Scientist: The target is UPF0342 protein STH1710, from Bacillota.

Target sequence: MYDHAHSLARALKESQEYKSFQAAREKIKGKPAAEQMIADFHKRQMELQAEVLQGKELTQEQKEGLERLYNVLIQDLDIRDYLMAEQRLGTLLSDVYKIIGEAVDVDLPFTK

Starting nanobody, numbered sequentially: QVQLVESGGGLVQPGGSLRLSCAASGFTISSYVVNWYRQVPGQGLEWVTSILTSGATHYADSVKGRFTVSRDNPKSTVSLQMNSLKPEDTGVYYCMANDLVLTPDYHWGQGTQVTVSS

Modelled complex:
């Protein structure tokens, strides 16, 4: 089992999605203003995600505020490349988790 | 029951035009950022354009000035007008809808083929 998990991890590291993300991250590395803007965006995302997990419905103003921040970020080429690469990698990871979840028809308390 | 379906692909000569459509069902498209990606032969997915819920648009440098993205929320569609097509625009075009809060929960279409060849 763990041999296959390590093989999957190696395959993920060899993926175009991961390589593109790493390349985009290297362009951001050493640019504190860009790194801070990305971090602030992710922090705001996590704050809103936490409200949703608490059962709250987000207001239209909260959604629009996050989108306004996103709109500013993607005007910068390097930040845009980073966020787009992050979305592609996120899709790959989500697909992998979905394949695993569909194959394993066992409801364990820690896999949720 | 969440679906995105692309249409409008086809074969066109260099310099020609195509209009792609992305139709959403089972969810409210107006609440989503909608993106177009393309799979170029021998390469990974390339981001092409995004249209935000506000209607703001962004384009990759390779298509800026030639492609125009638009949304029609009452019809639950997003369109990509592609003008002055080049052979390098050949690929499978995918629409993708994402909610900026609910990542990584993305909705992808199955793709439509665009071929630019003389």

All structures and binding effects here are computed, not measured.

What happens with S54Y and Y59R, both in the nanobody's CDR2?

Colleague: That candidate ranks far worse. Ser54 has a backbone hydrogen bond to the target's Glu67, while Tyr59 only grazes its Arg80. The variant cannot be placed reliably, so neither swap can be singled out.

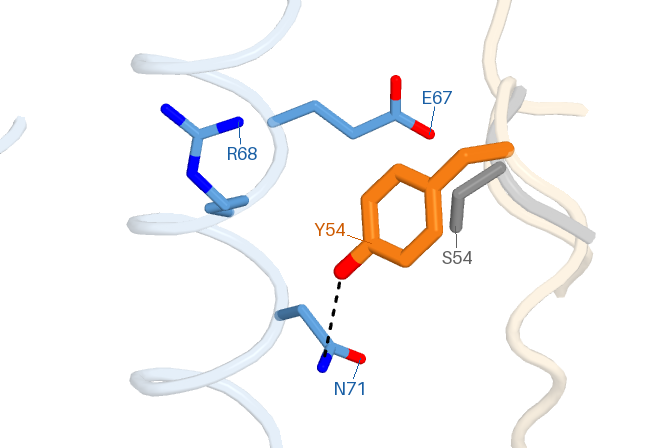
S54Y beside target Glu67, Arg68 and Asn71, with the old side chain gray, the new one orange and target residues blue. Here and below, any dashes link polar atoms that lie close in one sampled model; the text counts only contacts that most of the models share.

Scientist: And S54D with Y59V?

Colleague: It is predicted to bind worse. Asp54 puts a negative charge beside the target's Glu67, where serine made a backbone hydrogen bond, and Val59 makes no consistent contact. Repulsion is plausible, though either swap could contribute.

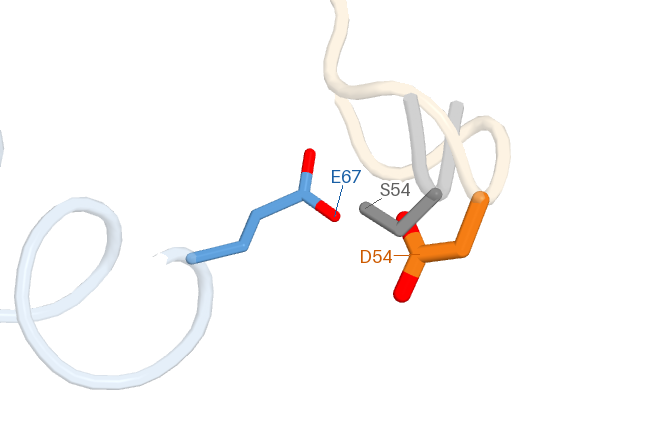
S54D beside target Glu67.

Scientist: How about N98D and L100G in CDR3?

Colleague: Affinity is expected to fall sharply. Asn98 only brushes the target's Gln87, but Leu100 rests against its Leu66, Glu67 and Tyr70, with a backbone hydrogen bond to Gln45. Glycine removes that hydrophobic side chain and may loosen the loop, but the pose is uncertain and Asp98 may matter too.

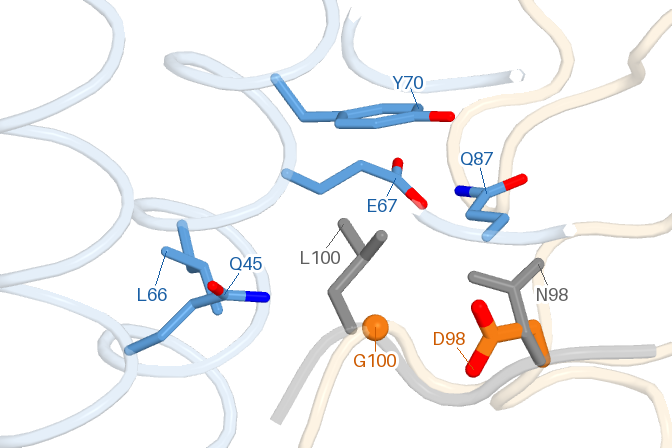
L100G and N98D, laid onto the baseline's pose, with target Gln45, Leu66, Glu67, Tyr70 and Gln87.

Scientist: What does Y106H do, further along CDR3?

Colleague: It ranks better and becomes the baseline. Tyr106 lies against the target's Gln87, Gly90 and Thr91, whereas the smaller histidine keeps only Thr91. The binder's Trp108 also lets go of Thr91, and Leu100 of Leu66. These losses don't explain the gain.

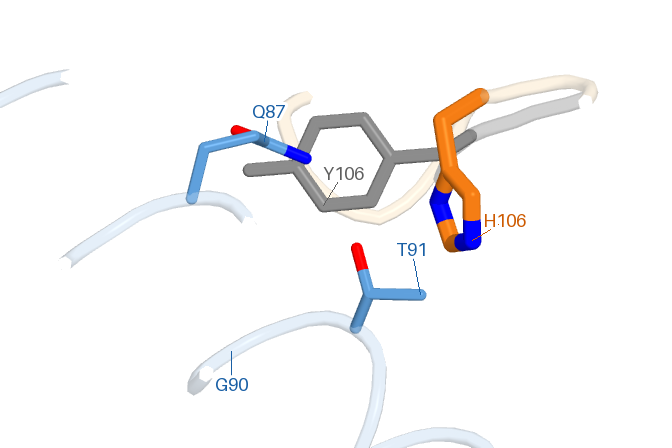
Y106H with target Gln87, Gly90 and Thr91.

Scientist: With His106 in place, what about L52D in CDR2?

Colleague: The candidate is predicted to bind far worse. Leu52 nestles against the target's Glu67, Tyr70 and Asn71, and with aspartate no dependable pose emerges. Replacing a hydrophobic side chain with an acid beside Glu67 probably costs packing and adds repulsion.

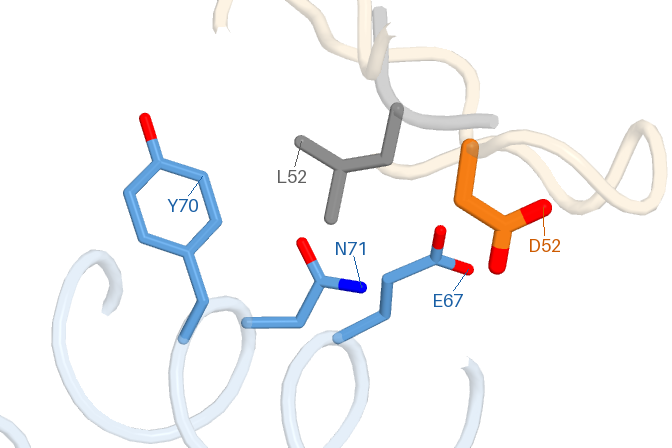
L52D with target Glu67, Tyr70 and Asn71.

Scientist: And the longer acid, L52E?

Colleague: That also ranks far worse. Glu52 keeps none of leucine's contacts, the nanobody settles differently, and its framework Trp47 leaves the target's Arg80. Extra length apparently doesn't make a negative charge acceptable here.

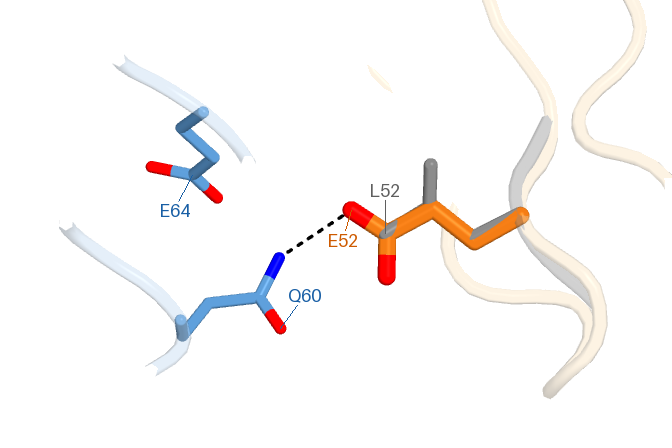
L52E, with the old binder laid onto the new pose, and target Gln60 and Glu64.

Scientist: What about H58F, also in CDR2?

Colleague: It is expected to reduce affinity greatly. His58 hydrogen-bonds to the target's Asn71 and leans on Ile74. Phenylalanine touches Asn71, but its ring cannot make that bond. The nanobody moves, gaining some CDR3 contacts while Ser54 loses its backbone bond to Glu67. I infer that histidine's polar ring helps position CDR2.

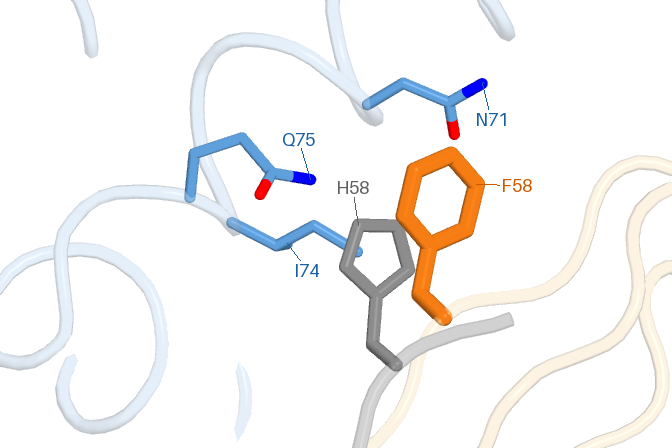
H58F with target Asn71, Ile74 and Gln75.

Scientist: How does L52M compare?

Colleague: It ranks about level, so Leu52 stays. Methionine keeps contact with the target's Glu67 and Tyr70 but not Asn71, while the binder's Ser54 gains a hydrogen bond to Glu67 and His58 settles against Asn71. A flexible, uncharged side chain of similar size seems an adequate substitute.

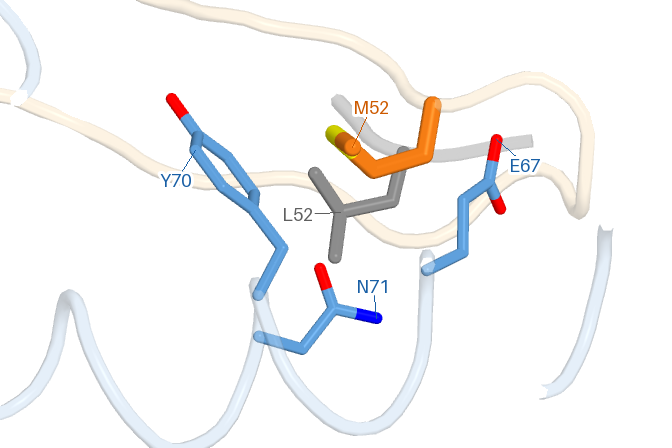
L52M with target Glu67, Tyr70 and Asn71.

Scientist: What if A56N in CDR2 comes with H106E in CDR3?

Colleague: The pair is expected to enhance affinity, and both carry forward. Asn56 rests against the target's Asn71, which alanine hardly reached. Where His106 only lay against Thr91, Glu106 hydrogen-bonds to Gln87 and Thr91 and forms a salt bridge with Arg88. The binder's Pro104 and Ser54 gain hydrogen bonds too. An acid complements this polar, positively charged patch, though the swaps' contributions can't be separated.

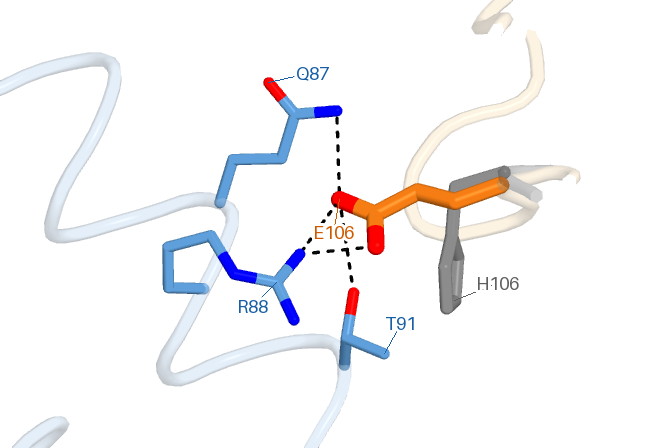
H106E with target Gln87, Arg88 and Thr91.

Scientist: How do V33I in CDR1 and N98F in CDR3 fare?

Colleague: Together they rank better and give a new baseline. Val33 only skims the target's Glu67, whereas Ile33 reaches Tyr70, which the binder's Leu52 now releases. Phe98 lies against Gln87, which asparagine scarcely met. Both larger hydrophobic side chains may fill spare room at the interface.

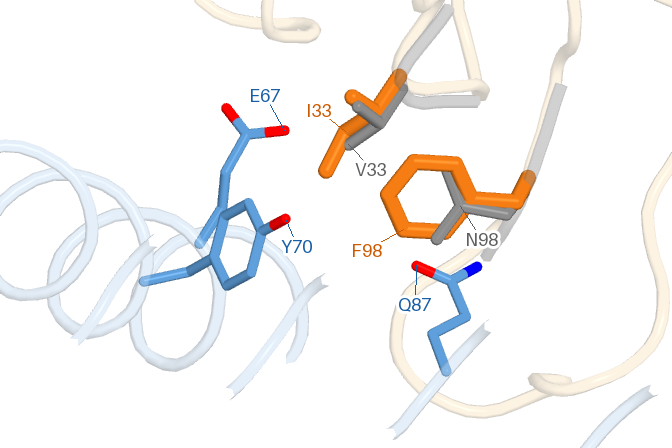
N98F and V33I with target Glu67, Tyr70 and Gln87.

Scientist: Then what does F98L do?

Colleague: Predicted binding is worse. Leu98 only brushes the target's Tyr70 and Gln87. The binder's Pro104 also loses its hold on Thr91, and Glu106 its salt bridge with Arg88. This single swap suggests that phenylalanine's broad, flat ring both covers Gln87 and supports the rest of CDR3.

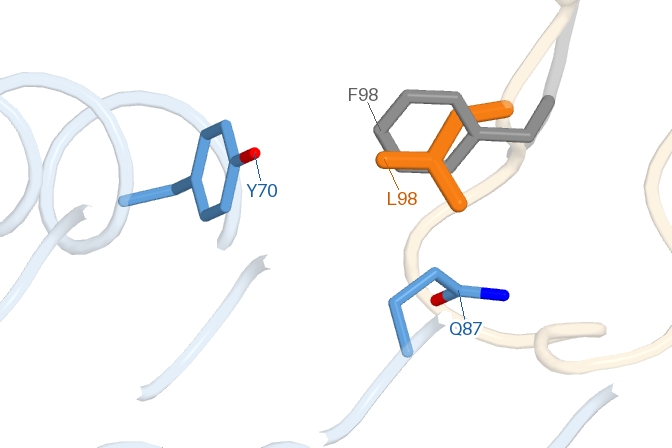
F98L with target Tyr70 and Gln87.

Scientist: And L52F together with P104V in CDR3?

Colleague: That candidate ranks worse. Phe52 adds the target's Tyr70 and Ile74 to leucine's contacts with Glu67 and Asn71. However, Pro104 sat against Gly90 and Thr91, with a backbone hydrogen bond to Thr91, and valine hardly reaches either. Losing proline's rigidity may outweigh the extra packing, or the ring may itself fit poorly.

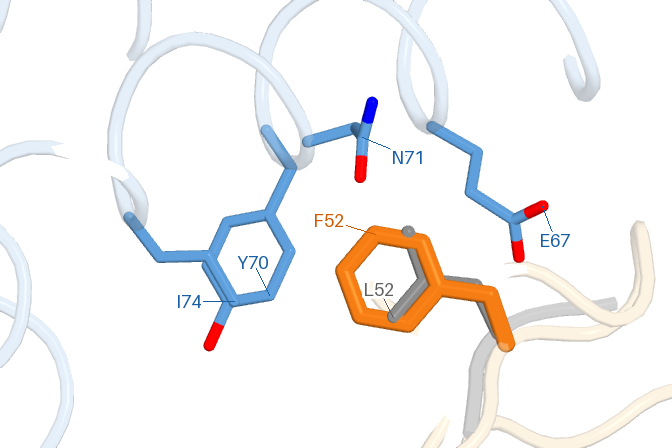
L52F with target Glu67, Tyr70, Asn71 and Ile74.

Scientist: What about T53H in CDR2 with T103S in CDR3?

Colleague: They are expected to reduce affinity. His53 keeps threonine's hydrogen bonding and packing with the target's Glu67. Ser103 loses threonine's faint contacts with Gln45, Gln49 and Gln87, while the binder's Pro104 gains a backbone bond to Gln87. These small differences don't account for the drop.

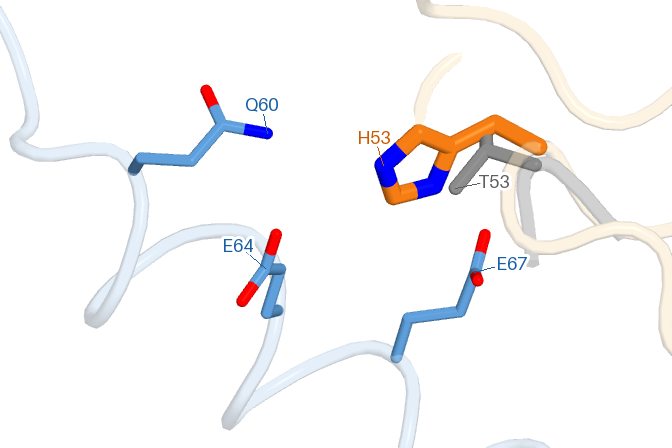
T53H with target Gln60, Glu64 and Glu67.

Scientist: How about I33Y and L52R?

Colleague: The combination ranks far worse. Ile33 contacts the target's Tyr70, and Leu52 its Glu67 and Asn71, but the variant has no trustworthy placement. Arginine could in principle pair with Glu67, yet two bulkier side chains may crowd this patch. Neither can be blamed individually.

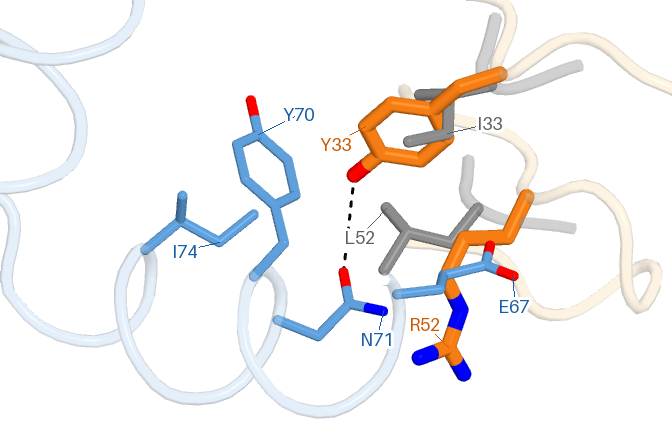
L52R and I33Y with target Glu67, Tyr70, Asn71 and Ile74.

Scientist: What does T103V do?

Colleague: It is predicted to bind better, and becomes the baseline. Valine replaces threonine's hydroxyl with a methyl group and still only skims the target's Gln45, Gln49 and Gln87. Elsewhere, the binder's Tyr37 meets Arg88 and Leu52 regains Tyr70, while Pro104 loses its Gly90 contact and its bond to Thr91. The benefit may be indirect, through the way CDR3 sits.

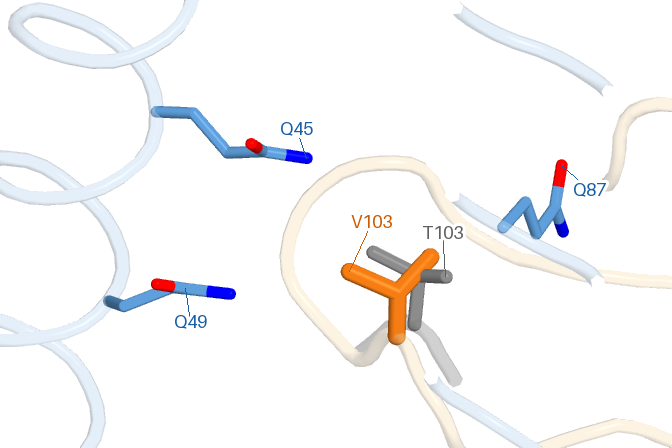
T103V with target Gln45, Gln49 and Gln87.

Scientist: And I33H with Y59P?

Colleague: That ranks far worse. His33 contacts the target's Glu67 instead of Tyr70, and the binder's Thr53 stops packing against Glu67. Pro59, like tyrosine, only grazes Arg80. Lost hydrophobic contact could be responsible, as could proline distorting the strand beside His58.

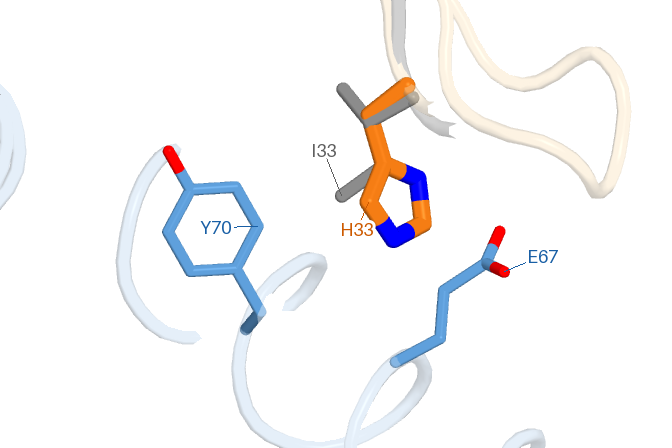
I33H with target Glu67 and Tyr70.

Scientist: Which design comes out best overall?

Colleague: The one carrying V33I, A56N, N98F, T103V and Y106E, the last reached by way of histidine. It ranks far better than the start, and its interface is predicted with confidence.

Final sequence: QVQLVESGGGLVQPGGSLRLSCAASGFTISSYIVNWYRQVPGQGLEWVTSILTSGNTHYADSVKGRFTVSRDNPKSTVSLQMNSLKPEDTGVYYCMAFDLVLVPDEHWGQGTQVTVSS

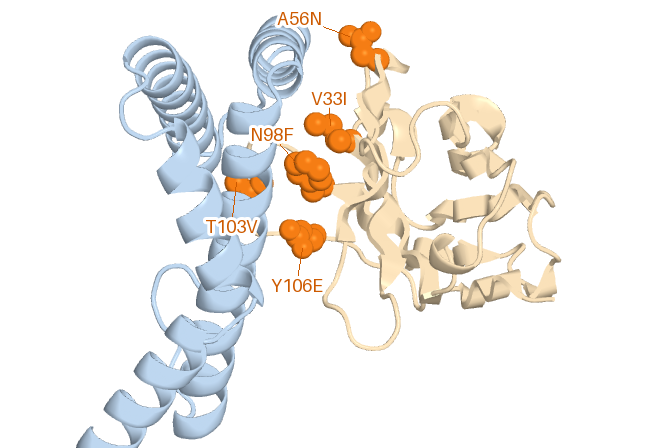
The whole final complex, with the target pale blue, the binder pale orange and side chains that differ from the start as orange spheres.

Scientist: So what does this target want from a binder?

Colleague: The predictions favor hydrophobic contact framed by well-matched polar groups. Around the target's Glu67, Tyr70 and Asn71, that means moderately sized hydrophobic side chains on the binder: Ile33, Leu100, and leucine or methionine at 52. Beside them, Thr53 and Ser54 hydrogen-bond to Glu67, while Asn56 touches Asn71 and His58 hydrogen-bonds to it.

At the target's Gln87, Arg88 and Thr91, the favored design offers an aromatic Phe98, an acidic Glu106 and a rigid Pro104, with valine preferred over threonine at 103. Its Val101 covers the target's Leu48, Gln49 and Leu58, and framework Trp47 and Tyr37 rest against Arg80 and Met84, and Arg88, respectively.

The predictions argue most clearly against acids at binder position 52, phenylalanine at 58 and leucine at 98. With less certainty, because those swaps come in pairs, they also discourage aspartate or tyrosine at 54, polar rings at 33, arginine at 52, glycine at 100 and replacing Pro104 with valine.